# Substitutions in a nanobody against a Streptomyces primase/polymerase domain protein

The surface this nanobody covers is a proline-rich helical stretch and the loops around it. It belongs to a Streptomyces protein containing a DNA primase/polymerase bifunctional N-terminal domain. All structures and binding outcomes here are computed, and none is measured.

Target sequence: MLPAAQLASRPLNVKVGADFDIVVLPEEQARKAVDALAHCRPHPIGAAMARRSEWVLFLPPGSGLGAQWPTPARHFDSGTLQVPPLLTVCEEPRWVRLGNTVHGGRAYTAPLVLHPLLPLLG

Starting nanobody: QVQLVESGGGLVQAGGSLRLSCAASGSTFSSYIMGWYRQAPGKQRDFLAVITTDGGTYYADSVKGRFTISRDNAKNTAYLQMNSLKVEDTAVYYCAADRGLYNGAPYWGQGTQVTVSS

Co-folded model of the target and the binder:
Amino acid sequence: MLPAAQLASRPLNVKVGADFDIVVLPEEQARKAVDALAHCRPHPIGAAMARRSEWVLFLPPGSGLGAQWPTPARHFDSGTLQVPPLLTVCEEPRWVRLGNTVHGGRAYTAPLVLHPLLPLLG
Amino acid sequence: QVQLVESGGGLVQAGGSLRLSCAASGSTFSSYIMGWYRQAPGKQRDFLAVITTDGGTYYADSVKGRFTISRDNAKNTAYLQMNSLKVEDTAVYYCAADRGLYNGAPYWGQGTQVTVSS
């Protein structure tokens, strides 16, 4: 589970497609998506980590929708991802959204909101 | 444990209209994000429309102005009104639901066939 990896004392390799899928997209597009949805309750964008100029968004497993994901975003349902601890001193990768379950937010991004939004962001 | 059942599909001439319904089971329908996708044989699913819990709507460019998504929370039903239908709209139409605060995969209906004849 993604929350267990966030609470670990060291980076963990986690399997993509088991407990979550991911969408990787440029940081600029990810920030536009967060801003465009700022008034939604709960915020439809959940946990995200940044590396280089991209964000990795965590989505429920099976979130490919059987659909094409609009470039430059890419959906993945397999592979391995290194996930940093919540309290990391490293700048890459780093958490940029925690999927804050403490405040009743979404842990994972809503694919039915993200997928339609991406073409509208440029 | 949401079940979605689409209805209203069928055969229609180009230029015609159809209204699709998606009936949802469950007591929390008002908290669902509802969407419509379609899939022609041999293709991936295409996004058509989504309606959020607060009633915001978003459409694919290919259907904007012709299709309208709506919801009736009292009837636990989402709708897709399809006007000015074209032969290229022929597909199986699927509704989908995201339960909002619950972080599981989207639910999908079994689909309803829409066939547009020239």

Numbering runs sequentially along each chain, without an antibody scheme. Substitutions are always in the binder, and each mutant is compared with the parent sequence, meaning the best design so far.

## D54Q + L101W

Asp54 in CDR2 only grazes target His39, while Leu101 in CDR3 rests on target Pro42. Compared with the parent sequence, the pair produces much looser predicted binding. No reliable pose emerges, so neither substitution can be singled out.

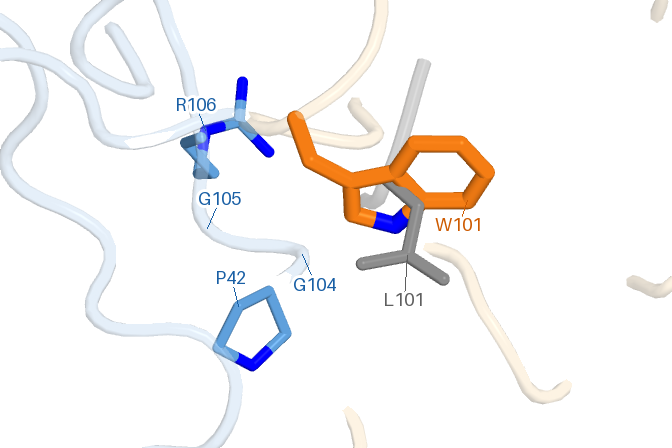
L101W overlaid on the parent pose near target Pro42 and Arg106, with the old side chain gray, the new one orange and target residues blue. These views use one predicted model apiece and draw its polar contacts as dashes; only those that persist from model to model count as bonds in the text.

## A97Q + N103Y

Both sites are in CDR3, where Ala97 brushes target Leu112 and Asn103 lies against target Tyr108. Following these substitutions, the binder is predicted to bind far more weakly. The model finds no convincing complex. Both side chains grow, so crowding at either site is possible.

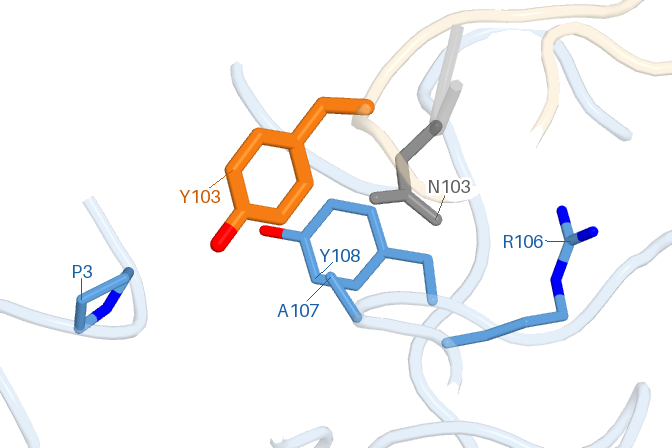
N103Y beside target Arg106, Ala107 and Tyr108.

## D54E + N103V

Asp54 sits at the edge of target His39, and Asn103 meets target Tyr108. In this mutant, predicted recognition is much poorer, and the pose is uncertain. Glutamate keeps the charge while valine gives up a polar amide, which makes position 103 the likelier suspect, though not a proven one.

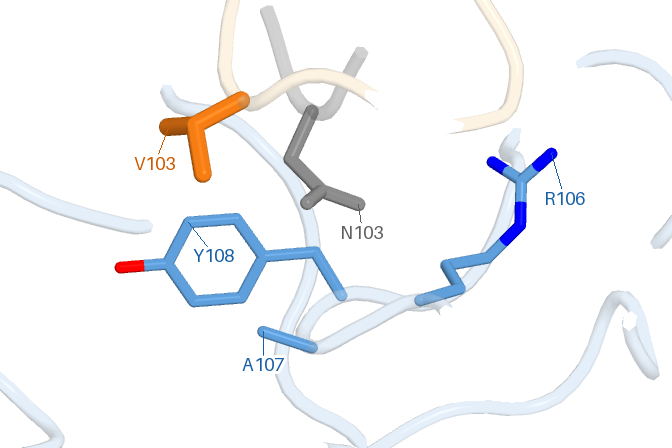
N103V near target Arg106, Ala107 and Tyr108.

## G100L

Gly100 in CDR3 offers only a backbone hydrogen bond to target Arg106. The model says G100L strengthens the interface. Leucine keeps that bond and packs on target Pro42. Binder Arg99 and Asn103 gain hydrogen bonds to target Arg106 and Ala107 respectively, although binder Ile33 leaves target Val113. A nonpolar side chain suits the proline ring and may also steady the loop. G100L joins the parent sequence.

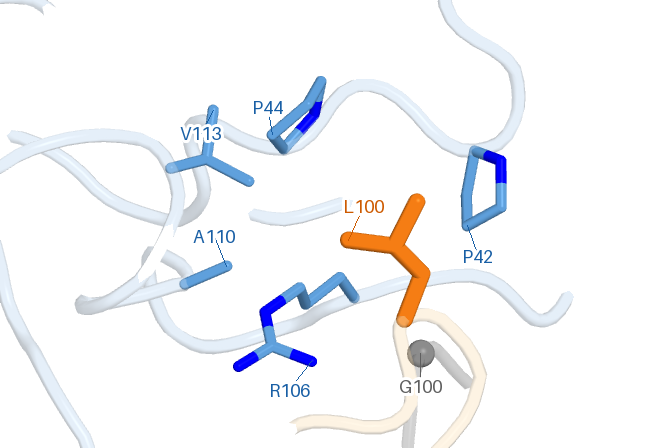
G100L among target Pro42, Pro44, Arg106 and Val113.

## L100R

Leu100 now provides both the Pro42 packing and the Arg106 bond. Grafting L100R onto the parent sequence greatly loosens its predicted grip. The backbone bond survives, but the packing goes, as does the bond from binder Asn103 to target Ala107. A positive charge is probably unwelcome on a nonpolar patch next to the target's own arginine.

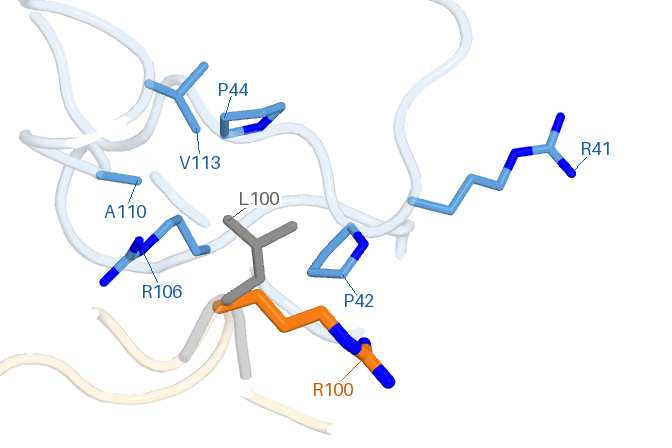
L100R near target Arg41, Pro42 and Arg106.

## L100W

Tryptophan replaces the same leucine on target Pro42. The predicted binding call is a loss. Yet Trp100 reaches target Cys40, Pro42, Pro44 and Val113, adds a hydrogen bond to the Arg41 backbone and keeps the one to Arg106. These contacts do not explain the result, though the large ring might strain the loop.

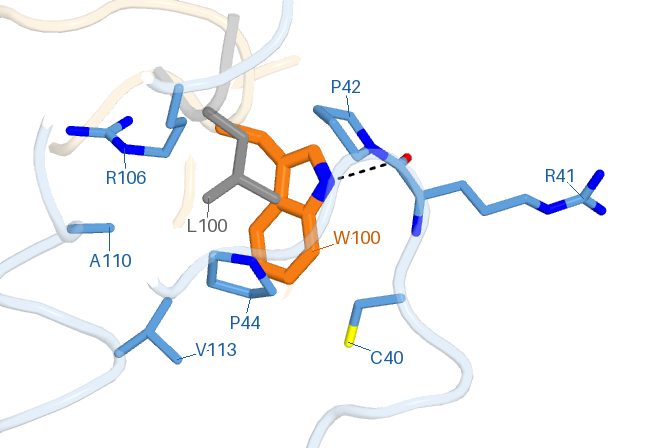
L100W among target Cys40, Arg41, Pro42, Pro44 and Val113.

## A105I

Ala105 in CDR3 lightly touches target Pro60 and Pro61. Against the parent sequence, A105I produces much looser modelled binding. Isoleucine makes no more contact than alanine. Binder Ile33 regains target Val113, but binder Tyr102 loses a backbone bond to target Arg106, and binder Pro106 leaves target Leu112. The branched side chain seems to displace its neighbors in the loop.

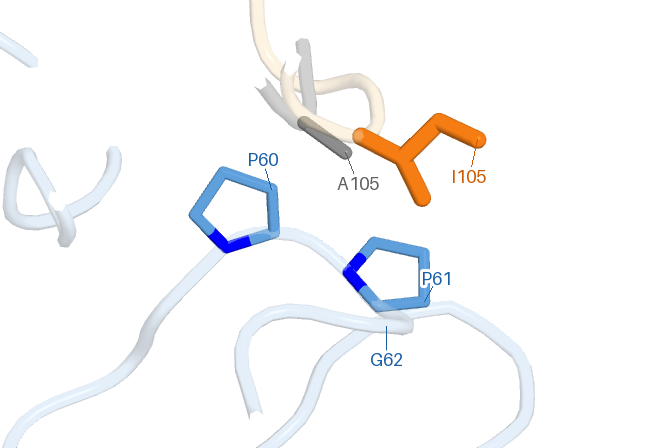
A105I beside target Pro60, Pro61 and Gly62.

## L100E + N103I

Leu100 covers target Pro42, and Asn103 hydrogen-bonds to the backbone of target Ala107 and Tyr108. With both replaced, the binder is expected to bind far more weakly. No dependable pose is found. A charge on a nonpolar patch and a side chain unable to hydrogen-bond are both plausible causes.

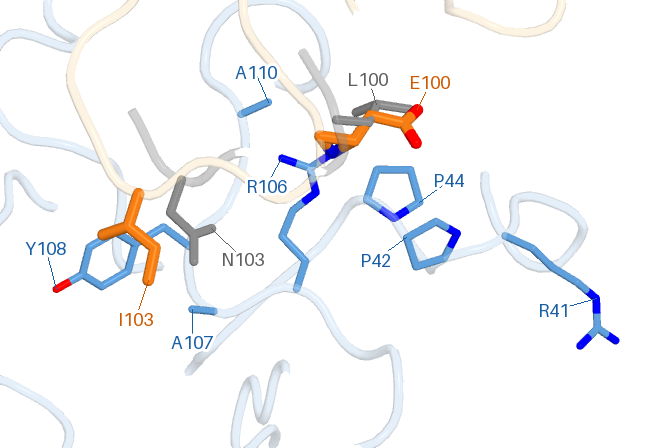
L100E + N103I near target Pro42, Arg106, Ala107 and Tyr108.

## N103S

Here Asn103, with its bonds to the Ala107 and Tyr108 backbone, changes alone. Predicted recognition of the target is poorer. Serine keeps the Ala107 bond but merely packs on Tyr108, and binder framework residues Gln44 and Arg45 lose some contact with the target's Leu65 to Gln68 loop. Serine is probably too short to stand in for asparagine.

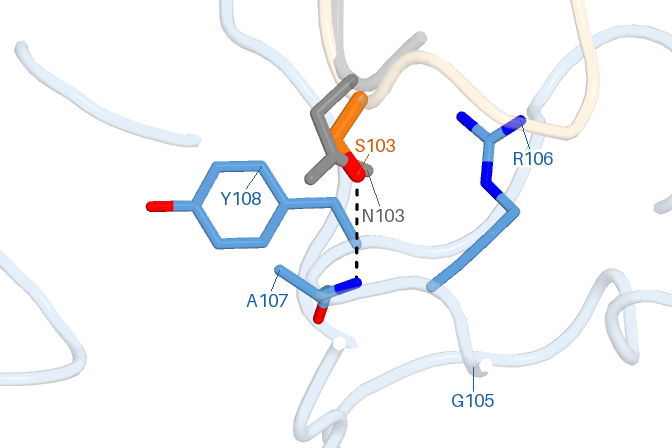
N103S beside target Arg106, Ala107 and Tyr108.

## L100F

Phenylalanine takes over from Leu100, which touches target Pro42 and Arg106. The model says this weakens the interface. Phe100 still packs on Pro42 but loses the Arg106 bond, and binder Arg45 loses contacts with target Leu65, Gly66 and Ala67. Together with tryptophan, this suggests that aromatic rings fit here less well than leucine.

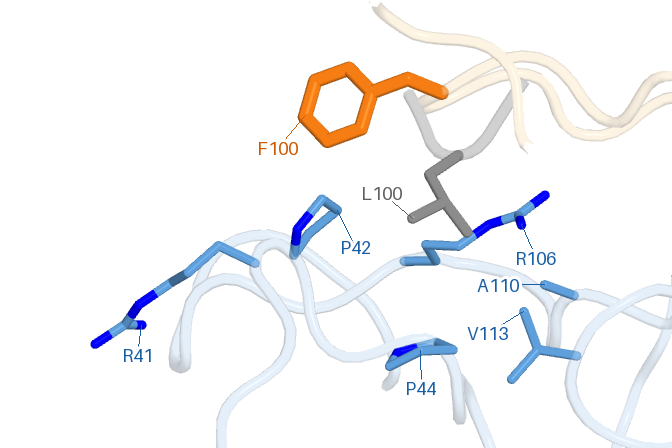
L100F near target Pro42, Pro44 and Arg106.

## D98E + L101Y

Asp98 in CDR3 forms a salt bridge with target Arg106 and touches Leu112, while Leu101 sits on target Pro42. Grafting on the pair improves the predicted grip. Glu98 keeps the bridge, packs on target Ala110, Pro111 and Leu112, and hydrogen-bonds to the Leu112 backbone. Tyr101 stays on Pro42, and binder Arg45 sheds some contacts. Glutamate's extra length may let it reach the exposed backbone at the start of the helix, but the credit cannot be divided. Both substitutions are carried forward.

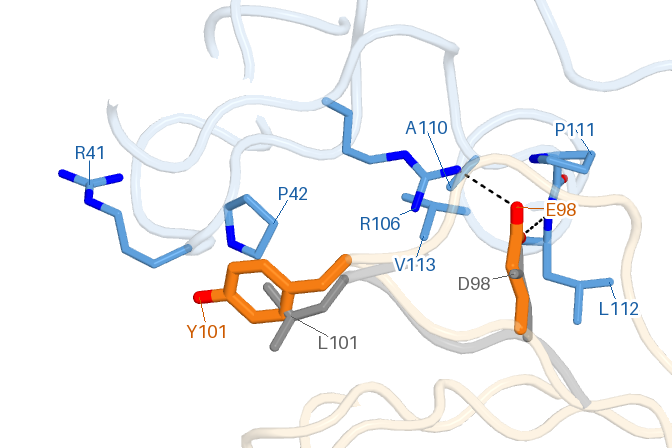
D98E + L101Y with target Pro42, Arg106, Ala110, Pro111 and Leu112.

## N103D

Asn103 now packs on target Ala107 and Tyr108 and bonds to the Tyr108 backbone. The predicted binding call for N103D is no real change. Aspartate keeps only the Tyr108 packing, while binder Pro106 picks up target Leu65. Asparagine's size and polarity may therefore matter more than any one bond. The parent sequence keeps Asn103.

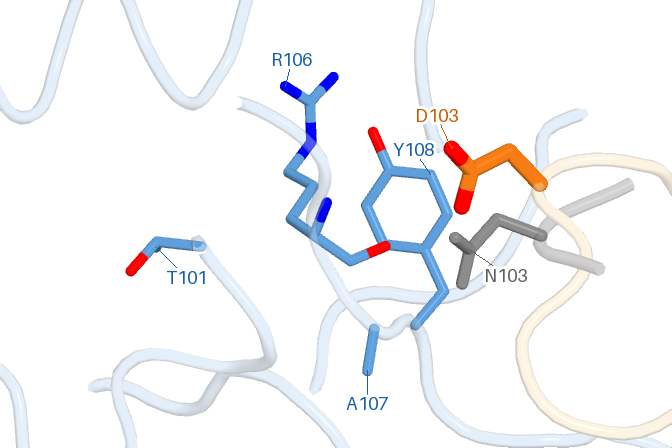
N103D near target Arg106, Ala107 and Tyr108.

## A105L + P106M

Ala105 skims target Pro60, Pro61 and Gly62, and binder Pro106 packs on target Pro111 and Leu112. Relative to the parent sequence, the pair gives much looser predicted binding. The model cannot place the binder with confidence. Extra bulk at 105 echoes A105I, but losing proline's rigidity could matter as much.

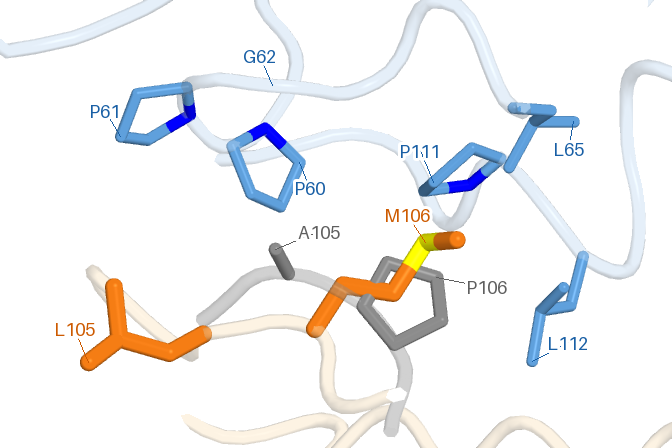
A105L + P106M near target Pro60, Leu65, Pro111 and Leu112.

## G104R

Binder Gly104 in CDR3 has only a glancing contact with target Pro60. Following G104R, the binder is predicted to bind more strongly. Arginine itself still only grazes Pro60, and the changes lie elsewhere. Binder Tyr101 gains a bond to the target Pro42 backbone and packs on Pro44, binder Tyr37 reaches target Leu65, and Leu100 leaves Pro42. Replacing a flexible glycine may settle the loop. G104R is kept.

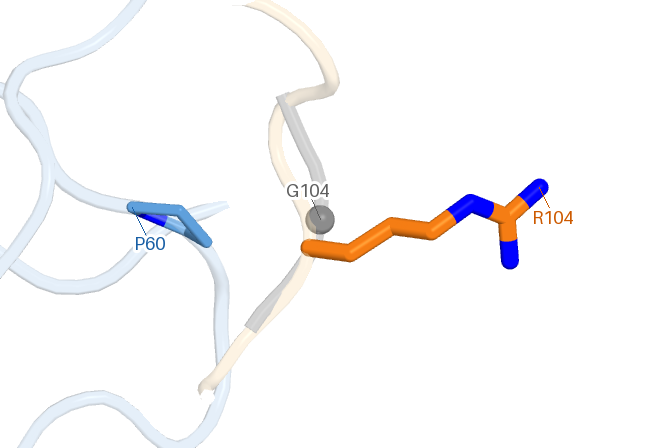
G104R beside target Pro60.

## Y101W + Y102W

Tyr101 engages target Pro42 and Pro44, and its CDR3 neighbor Tyr102 rests on target His103. In this mutant, predicted recognition is essentially intact. Trp101 packs on target Pro42 and Ala107 without the hydrogen bond, and Trp102 stays on His103. Both sites seem to accept a larger ring, so tryptophan at 101 need not have caused the D54Q + L101W result. The tyrosines remain.

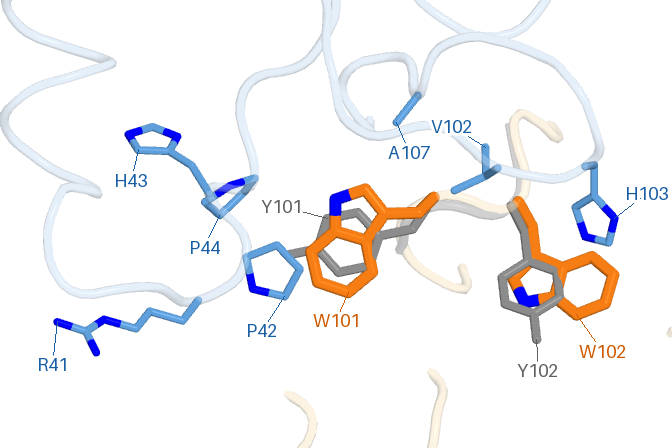
Y101W + Y102W near target Pro42, Pro44, His103 and Ala107.

## R104S

Arg104 has just its faint contact with target Pro60. The model says R104S leaves the interface about as strong. Serine grazes the same proline, binder Leu100 gains target Val113, and binder Tyr101 loses target Pro44. The earlier gain thus probably comes from replacing glycine rather than adding charge. Arg104 stays.

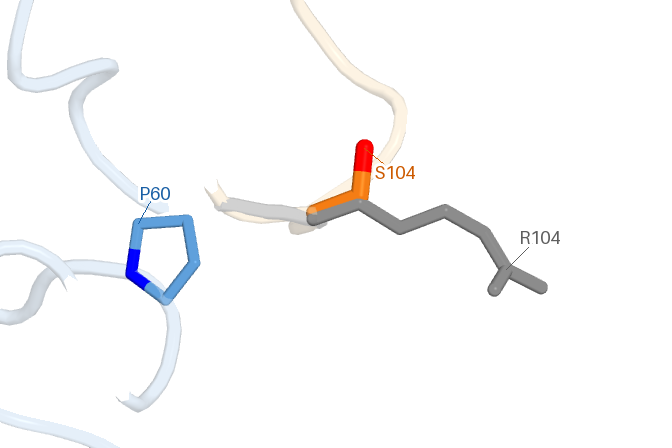
R104S beside target Pro60.

## Y101I + N103R

Tyr101 holds target Pro42 and Pro44, while Asn103 bonds to the backbone of target Arg106 and Tyr108. Grafting on these substitutions greatly loosens the predicted grip. Ile101 makes no consistent contact, and Arg103 only brushes target Pro60 and Gly105. Binder Leu100 returns to Pro42, but that apparently cannot make up for two lost attachment points.

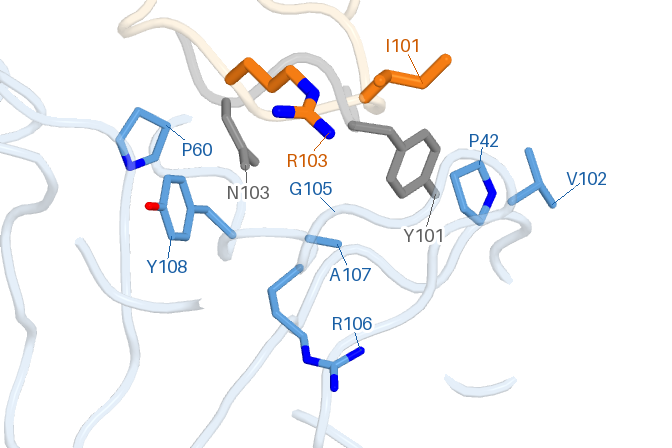
Y101I + N103R near target Pro42, Pro60, Arg106 and Tyr108.

## E98V

Glu98 lies along target Ala110, Pro111 and Leu112 and bonds to the Leu112 backbone, though its salt bridge is absent from the current model. The predicted binding call for E98V is a large loss, with no trustworthy pose. Valine is short and cannot hydrogen-bond through its side chain, so the acidic group is probably important here.

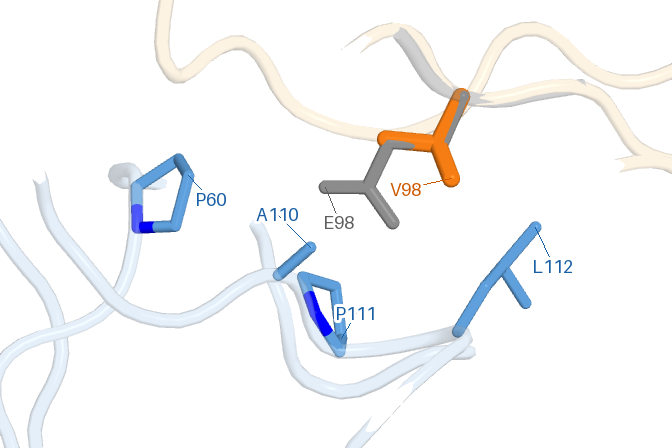
E98V overlaid on the parent pose near target Ala110, Pro111 and Leu112.

## Y58H

Tyr58 in CDR2 only just reaches target Leu120. Compared with the parent sequence, Y58H produces roughly equivalent predicted binding. Histidine packs on target Pro116 and Leu120 and bonds to the Pro116 backbone, while binder Tyr101 loses target Pro44. The changes may offset each other, and Tyr58 is retained.

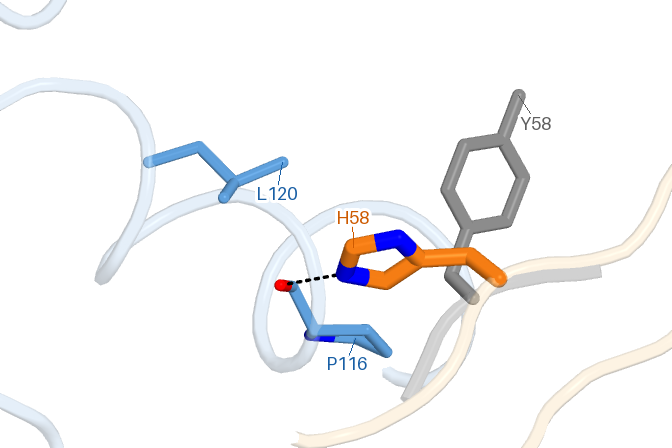
Y58H beside target Pro116 and Leu120.

## What this target wants from a binder

The best design carries D98E + G100L + L101Y + G104R. It has a confidently modelled interface and is predicted to bind far better than the starting nanobody.

Final sequence: QVQLVESGGGLVQAGGSLRLSCAASGSTFSSYIMGWYRQAPGKQRDFLAVITTDGGTYYADSVKGRFTISRDNAKNTAYLQMNSLKVEDTAVYYCAAERLYYNRAPYWGQGTQVTVSS

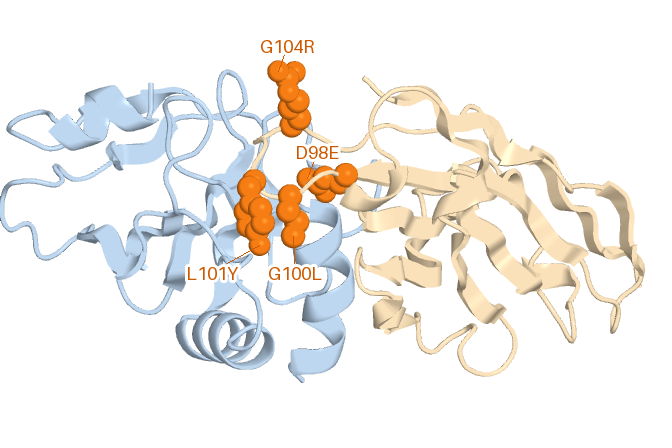
The final complex, with the target pale blue, the binder pale orange and the substituted side chains as orange spheres.

The binder's framework and CDR2 supply a largely nonpolar base, whose residues are untested here. Tyr37 and Trp108 meet target Leu65, Tyr37 also bonds to target His115, and Phe47 and Val50 cover target Pro116. Gln44 and Arg45 lie along the target's Gly66 to Gln68 loop.

In CDR3, the predictions favor an acidic residue at 98, with glutamate reaching the target Leu112 backbone. They favor leucine at 100, even though its Pro42 contact does not persist, and accept tyrosine or tryptophan at 101 and 102, against target Pro42 and His103. Position 103 suits asparagine or aspartate beside target Tyr108, and 104 does well with arginine or serine in place of glycine. Ala105 and Pro106 are best left alone, the proline packing on target Leu65, Pro111 and Leu112.

The predictions disfavor valine at 98, arginine or aromatic rings at 100, serine at 103 and bulk at 105. Nonpolar or large residues at 103 also fare badly, though only double mutants test them. Extra contacts alone, as with Trp100 and His58, do not ensure better predicted binding.